The starting design was a 92-residue helical minibinder set against a DUF4202 domain-containing protein from Pseudomonadota.

Target sequence: MNRQCFDKAKALIDAANCEDPNREISEGKDWPKELLYSRRMSEMLERYAPDADDVMKLAVSAQHIQRWKSPRSDYPMDRKGYHQWRAELNKFHADTVADLLAKAGYENTFIARIMLIPV

Starting binder sequence: GEEEKERKEKEKKVREVVEEFIKEIGIDELSLDLEIEIEDFIESLVDAESDGFIAFLVLSFLKRFLRKAKDGENAEEYALKAIKKLTEIVKS

Folding the sequences together gives this model.
């Protein structure tokens, strides 16, 4: 039951990152950059904290979701610009991930737990 | 006070581990943004109270560097080493 929602959420997150126009070669394959990043971080979580719950697993998978849509270069390259960028990035991340998790069938209480985790 | 001294000592140890990791993965210069991220990470980590939150903070921070590593072959090993050291420092 939660496994079905989890598998669907992972698929939706992966599909969103597959849209990355930026590419990276890894192990002889061409990858959407943010998809590859998500996979590497999920593999790291599995090795470091194999008992992590689904909230943590999805937070790690989605942490960099569609990051190319919020480029740092759109903001002044100073401390104020950094914090402006982070604020807008956090809003984009929260809106995007909440929508995908709702579409996967998760309830608002589960989604709220992920939204408490910093990006 | 004594609590402030202990906190400052933890910050120093965490910073040393972070700097070692950055050197190991081949990053020679820190941008302004990265310096801000390191400062924010140290402040959050030394105050973390649960193992789950510690794990999340450390992984979230280290992810910023994995893309920038000169060679990804050993970057994950260096990251896991740093995670272990940071966890020991915070829980001590």
């Amino acid at each position: 039951m939660n496994r079905q929602c989890f598998d669907k959420a992972k698929a939706l997150i992966d599909a969103a990152n597959c849209e990355d126009p930026n590419r990276e070669i890894s192990e002889g394959k061409d990858w959407p950059k943010e998809l590859l990043y998500s996979r590497r971080m999920s593999e790291m979580l599995e090795r470091y904290a194999p008992d992590a719950d689904d909230v943590m697993k999805l937070a790690v998978s989605a942490q960099h979701i569609q990051r190319w849509k919020s480029p740092r270069s759109d903001y002044p390259m100073d401390r104020k610009g950094y914090h402006q960028w982070r604020a807008e990035l956090n809003k984009f991340h929260a809106d995007t991930v909440a929508d995908l998790l709702a579409k996967a069938g998760y309830e608002n209480t589960f989604i709220a737990r992920i939204m408490l985790i910093p990006v | 006070g004594e609590e402030e001294k202990e906190r400052k000592e933890k910050e120093k140890k965490v910073r040393e581990v972070v700097e070692e990791f950055i050197k190991e993965i081949g990053i020679d210069e820190l941008s302004l943004d990265l310096e801000i991220e390191i400062e924010d990470f140290i402040e959050s980590l030394v105050d973390a109270e649960s193992d789950g939150f510690i794990a999340f903070l450390v992984l979230s921070f280290l992810k910023r560097f994995l893309r920038k590593a000169k060679d990804g072959e050993n970057a994950e090993e260096y990251a896991l080493k740093a995670i272990k050291k940071l966890t020991e420092i915070v829980k001590s």

Binder helix 3 lay across the middle of the site, with F56 among target M56, A59, Q63, I117 and P118, and L59 against target M44 and L45. On one side, binder helix 2 met target R72, R79 and Y82. On the other, helix 4 met target M44, R47 and Y48. All structures and binding effects described here came from computation, and none was measured. Each mutant was compared with its parent, the best design up to that point.

The first mutant combined L to H at position 32, I to L at 36, E to K at 37 and F to Y at 56, and was inferior by the score. Binder Y56 gained hydrogen bonds, but H32 largely withdrew from target D78 and R79, and binder E39 lost its salt bridge to that arginine. The helix 2 changes may have been costly, though no substitution could be singled out.

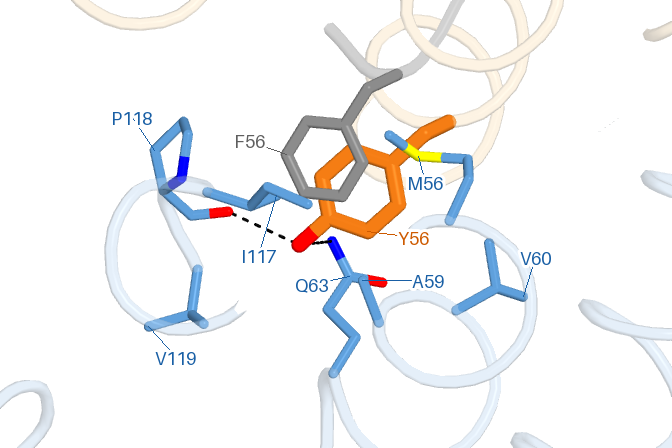
F to Y at binder position 56 near target M56, Q63 and P118, with the old side chain gray, the new one orange and target residues blue. Throughout, dashed lines are the polar contacts of just the one model drawn; the text goes by what most predictions agree on, which may be fewer bonds.

Changing D to W at position 33 and T to W at 87 had a strongly negative predicted effect. Binder D33 had formed a salt bridge with target R72, and T87 a hydrogen bond with target Y48. Tryptophan has no charge and needs far more room, which may be why the mutant could not be placed reliably.

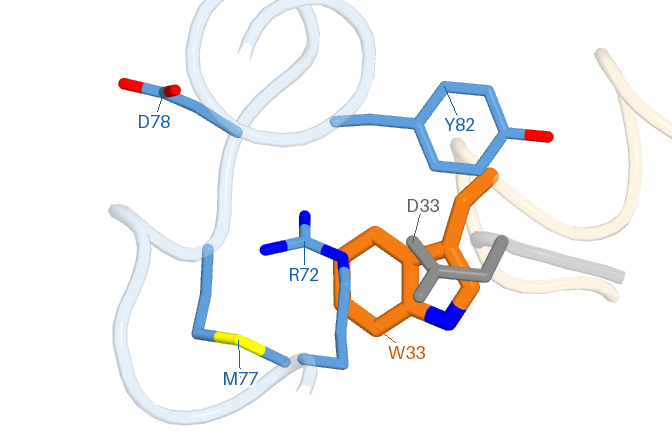
D to W at binder position 33, with target R72, D78 and Y82.

With I to L at position 36, K to R at 63, E to R at 76 and K to E at 91, the score was essentially unchanged, and the parent stayed. Binder R76 put a positive charge beside target R47, where there had been a salt bridge, but also reached target Y48. Binder R63 remained against target Y37 and M41, and binder D40 gained a hydrogen bond to target Y82. Gains and losses may have cancelled.

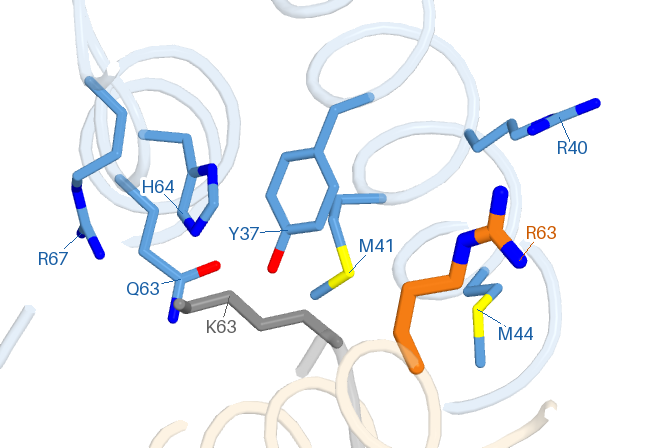
K to R at binder position 63, with target Y37, M41 and Q63.

F to Y at position 56, on its own, was predicted to improve binding. The ring stayed among target M56, A59, Q63 and I117 and added V60, while the tyrosine formed hydrogen bonds to target Q63 and the backbone of P118. A mostly greasy pocket with polar groups at its edge plausibly suits a ring with a hydroxyl. This became the parent, and it suggested that the first mutant had been held back by its helix 2 substitutions.

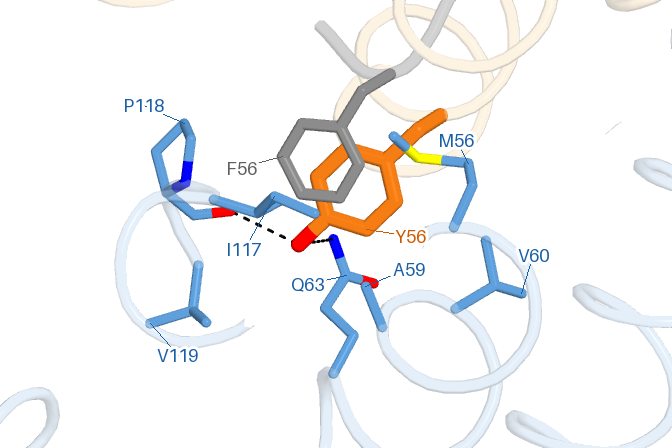
F to Y at binder position 56, with target M56, V60, Q63 and P118.

R to Q at position 64 together with I to L at 83 was far inferior by the score, and no dependable binding arrangement emerged. In the parent, binder R64 had no consistent partner on the target, whereas I83 rested on target Y48. That made position 83 the more obvious suspect, although R64 could have mattered indirectly.

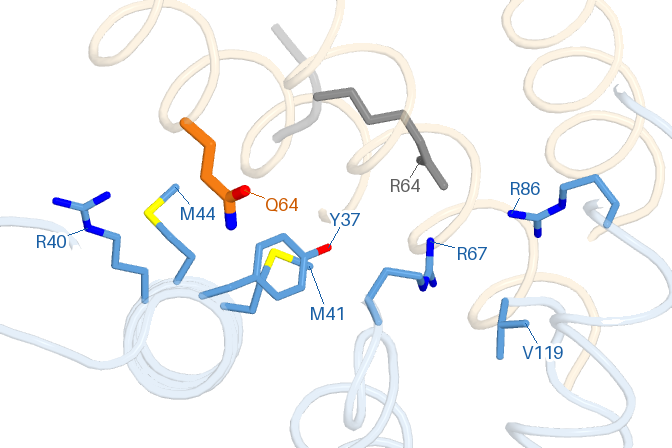
R to Q at binder position 64, overlaid on the parent's pose near target Y37, R67 and R86.

The predicted effect of L to I at position 80 plus I to F at 83 was strongly negative, and the binder's placement was uncertain. Binder L80 had leaned on target M44 and Y48, with I83 also against Y48. Both replacements were hydrophobic, so the trouble was presumably one of shape.

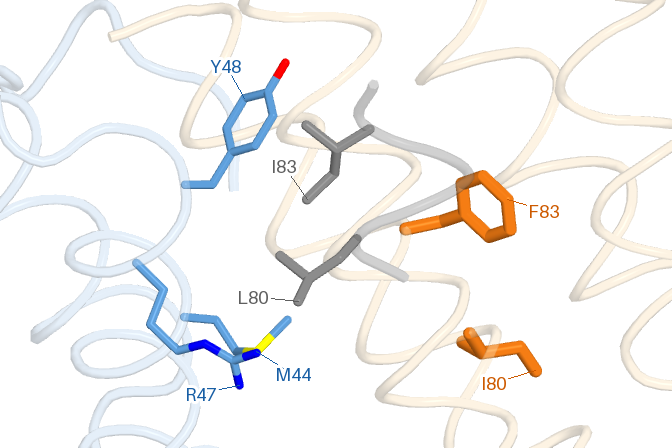
L to I at binder position 80 and I to F at 83, overlaid on the parent's pose with target M44, R47 and Y48.

A lone substitution, L to W at position 59, was predicted to impair binding. Leucine had fitted against target M41, M44 and L45. Tryptophan kept the methionines but lost L45, and nearby binder Y56 lost target A59. The large ring probably sat poorly here and disturbed its neighbour.

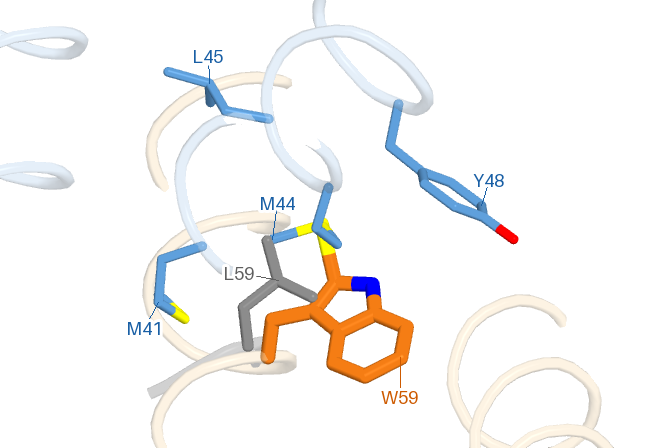
L to W at binder position 59, with target M41, M44 and L45.

Next came D to L at position 40, L to W at 57, A to M at 79 and T to W at 87, a mutant that was inferior by the score. Binder W57 made firmer contact with target P118, but binder F53 lost that proline, and the other new side chains only grazed the target. Binder K63 also left target Y37 and approached the like-charged R40. The added hydrophobic bulk seemed to buy little interface.

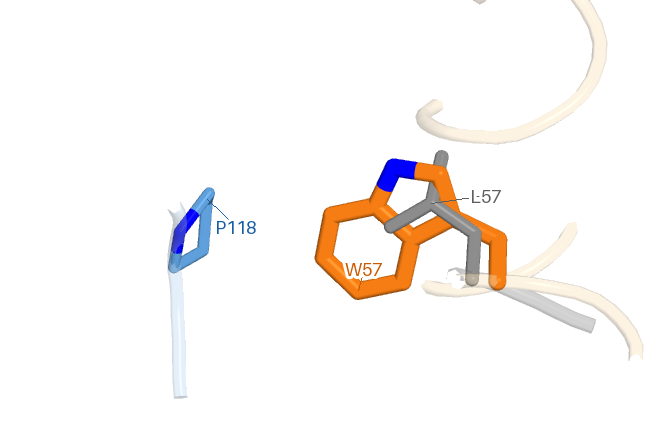
L to W at binder position 57, beside target P118.

I to F at position 36, paired with Y to F at 56, had a negative predicted effect. Binder F36 reached target D78, but binder L32 lost its hold on target D78 and R79. Removing the hydroxyl at 56 gave up the hydrogen bonds to target Q63 and P118. Undoing the earlier gain could account for the result, so the effect of F36 remained unclear.

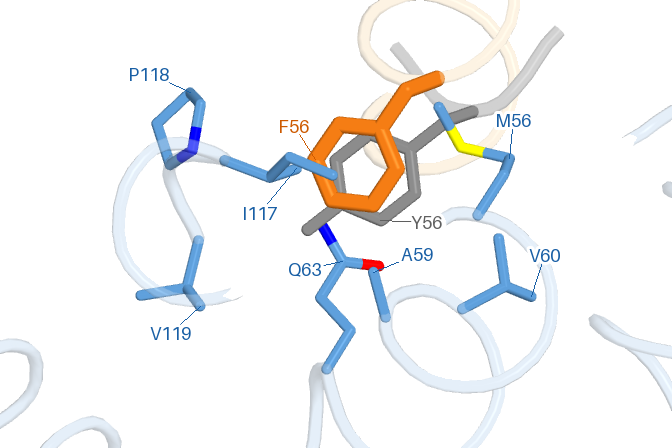
Y to F at binder position 56, with target V60, Q63 and P118.

D to G at position 40 with I to L at 83 was predicted to impair binding severely, and the complex could not be modelled with confidence. Binder D40 had only brushed target Y82, but glycine tends to weaken a helix. The recurrence of L83 in another such result suggested that the fit against target Y48 was sensitive to shape, without proving it.

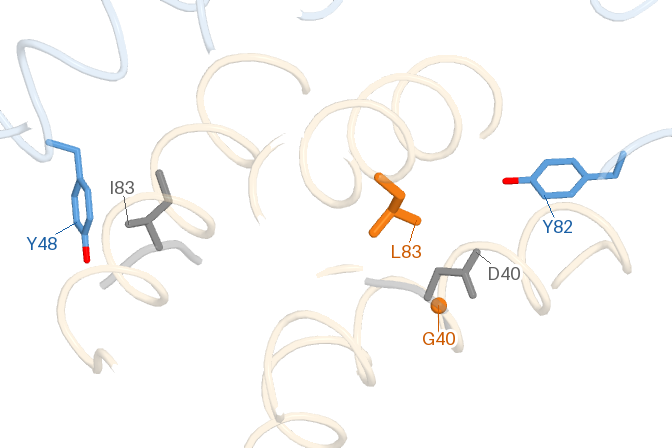
I to L at binder position 83 and D to G at 40, overlaid on the parent's pose with target Y48 and Y82.

A mutant with L to W at position 32, D to W at 33, E to W at 37 and E to N at 76 was much inferior by the score. Its position on the target was unresolved. It removed the acids that had paired with target R72 and R47 and crowded tryptophans onto the helix 2 face that had met target D78, R79 and Y82. Lost charge pairing and excess bulk were both plausible causes.

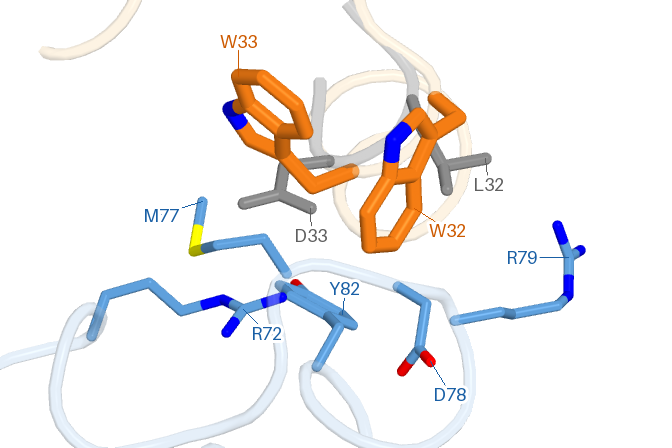
L to W at binder position 32 and D to W at 33, with target R72, R79 and Y82.

For Y to L at position 56 with L to E at 59, the predicted effect was strongly negative, and no trustworthy complex was obtained. Leucine could supply neither the ring nor the hydroxyl of binder Y56. Glutamate brought a charge to a position that had faced target M41, M44 and L45, where shedding its water would probably be costly.

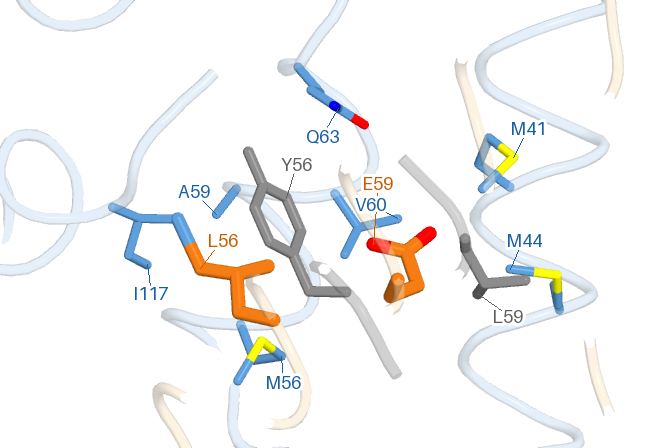
Y to L at binder position 56 and L to E at 59, with target M41, M44, M56 and Q63.

L to V at position 32 and R to F at 67 together were superior by the score. Binder V32 kept the contacts with target D78 and R79. Binder R67 had paired with target E24 but sat close to the positive K33, whereas F67 lay against target Y37, R40 and M41. On helix 2, binder E35 gained a salt bridge to target R79 and I36 reached target H83. Relief of repulsion and better packing may both have helped, and both substitutions were carried forward.

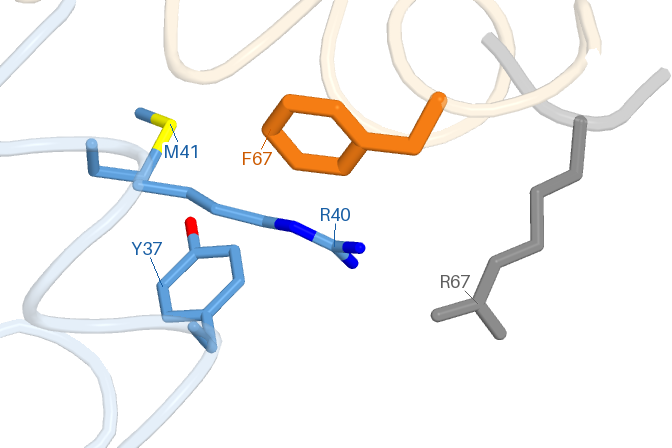
R to F at binder position 67, with the parent overlaid on the new pose beside target Y37, R40 and M41.

K to R at position 63, F to E at 67, E to Y at 76 and L to F at 80 had a positive predicted effect as a set. Binder R63 formed a salt bridge with target E34, and E67 formed one with target K33, so each met an opposite charge. Binder Y76 gave up the bridge to target R47 but covered target R40, M41 and M44, while F80 extended from target Y48 to M44 and R47. Binder Y56 and S60 lost their hydrogen bonds to target Q63, apparently an affordable trade. Credit could not be divided among the substitutions, and all passed into the new parent.

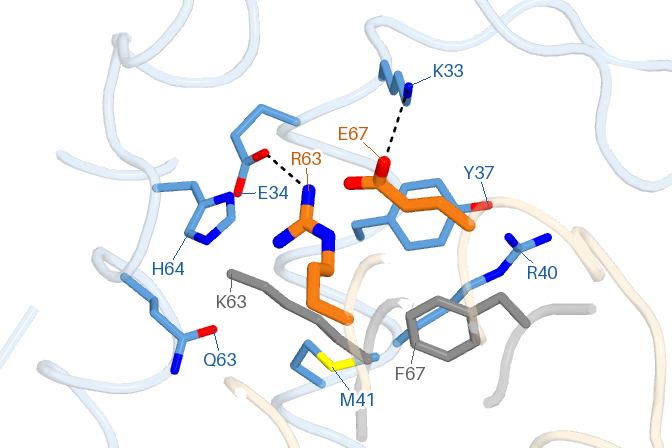
K to R at binder position 63 and F to E at 67, with target K33, E34, Y37 and H64.

V to L at position 32 with L to M at 59 was predicted to impair binding greatly. Binder L32 lost target R79, while M59 kept target M41 and M44 and added L45. Elsewhere, binder D51, F53 and L66 lost target Y48, M56 and M41, respectively. Other contacts formed, so these shifts did not readily explain so large a drop.

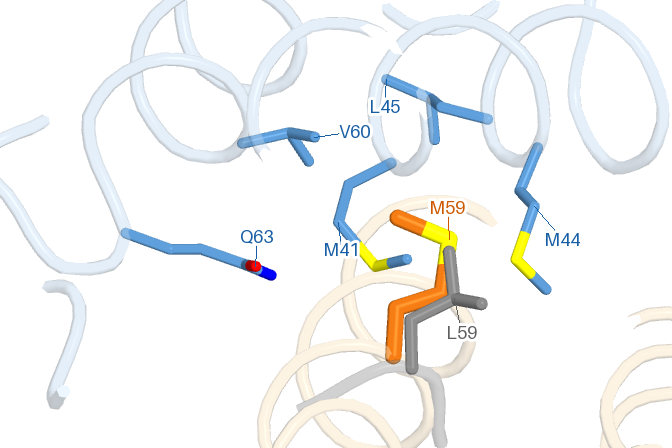
L to M at binder position 59, with target M41, M44 and L45.

Combining F to Y at position 53 with R to K at 63 gave a mutant far inferior by the score. Binder Y53 kept target P118 but lost M56, and binder D71 lost its hydrogen bond to target S26. Binder K63 still paired with target E34, leaving no obvious local defect there.

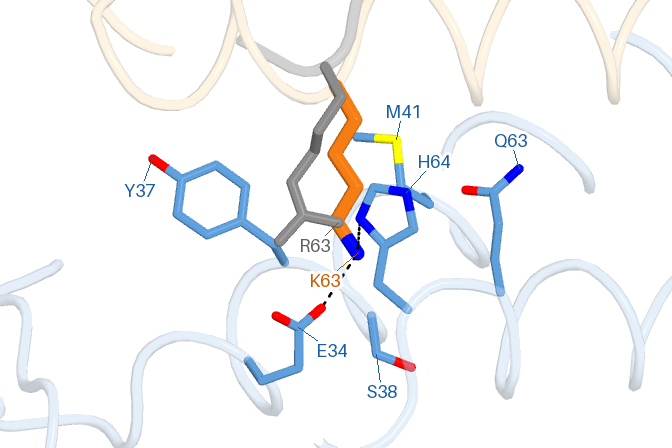
R to K at binder position 63, with target E34, Y37 and H64.

R to K at position 63 alone had a strongly negative predicted effect, enough to explain the previous result without Y53. Lysine retained the bridge to target E34 and the contacts with Y37 and H64, so its own contacts did not reveal why. However, binder E67 lost its backbone hydrogen bond to target Y37, and binder L66 and D51 lost target M41 and Y48. Arginine's broader head may have held this parent in a better orientation, although earlier parents had tolerated lysine.

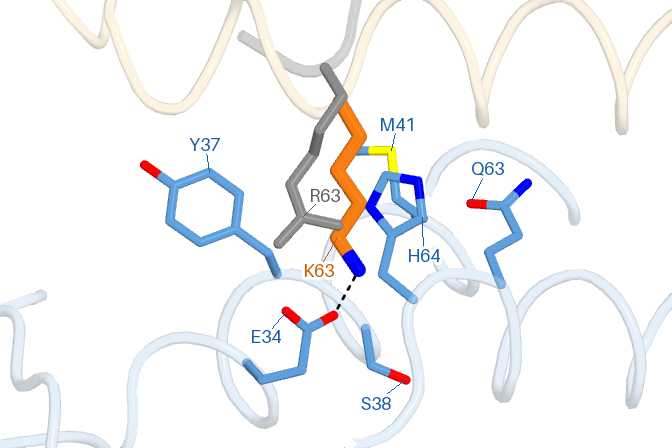
R to K at binder position 63, with target E34, Y37, M41 and H64.

Y to I at position 56, K to R at 70, D to G at 71 and F to A at 80 were together predicted to impair binding substantially. Binder I56 lost target A59, Q63 and the hydrogen bond to P118, and A80 kept only target Y48. The binder loop at 70 and 71 let go of target E24, S26 and R40. With several regions weakened at once, no single loss could be blamed.

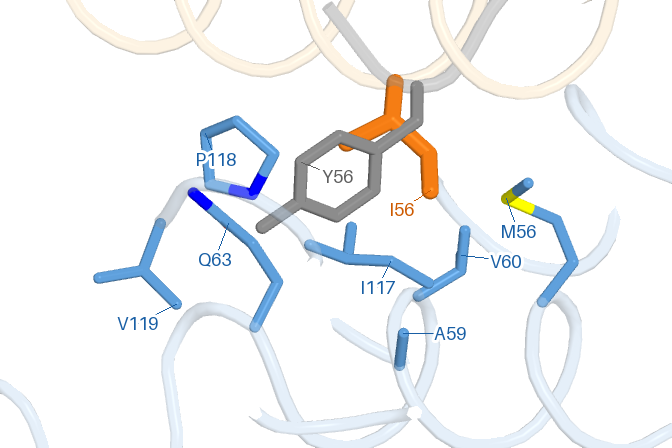
Y to I at binder position 56, with target M56, A59, Q63 and P118.

The best design overall carried V32, Y56, R63, E67, Y76 and F80. It was far superior to the start by the score, and its interface was predicted with confidence.

Final binder sequence: GEEEKERKEKEKKVREVVEEFIKEIGIDELSVDLEIEIEDFIESLVDAESDGFIAYLVLSFLRRFLEKAKDGENAYEYAFKAIKKLTEIVKS

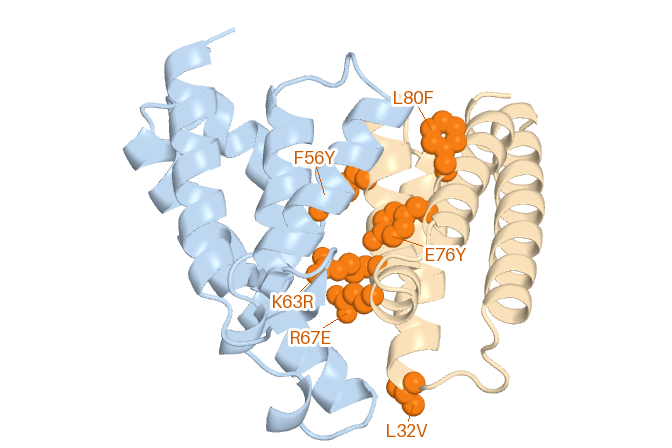
The final complex, with the target pale blue, the binder pale orange and side chains that differ from the start as orange spheres.

For this target, the predictions favored a hydrophobic centre with matched charges around it. On binder helix 3, that meant tyrosine at 56, filling the pocket by target M56 and V60 and hydrogen bonding to the P118 backbone, and leucine at 59 against target M41 and M44. Arginine at 63 faced target E34, with glutamate at 67 facing target K33. Single substitutions supported the choices at 56, 59 and 63, while the other preferences rested on combined changes.

On the flanks, the favored binder had aromatic rings at 76 and 80 over the target helix running from R40 to Y48, with isoleucine at 83 against Y48. It kept modest aliphatic side chains at 32 and 36 near target R79, and acids at 33, 71 and 77 opposite target R72, R40 and R47. The predictions argued against tryptophan at 59 and, in the final setting, lysine at 63. More tentatively, they discouraged a charge at 59, loss of the ring at 56, tryptophan in place of the acid at 33, and even conservative changes at 83.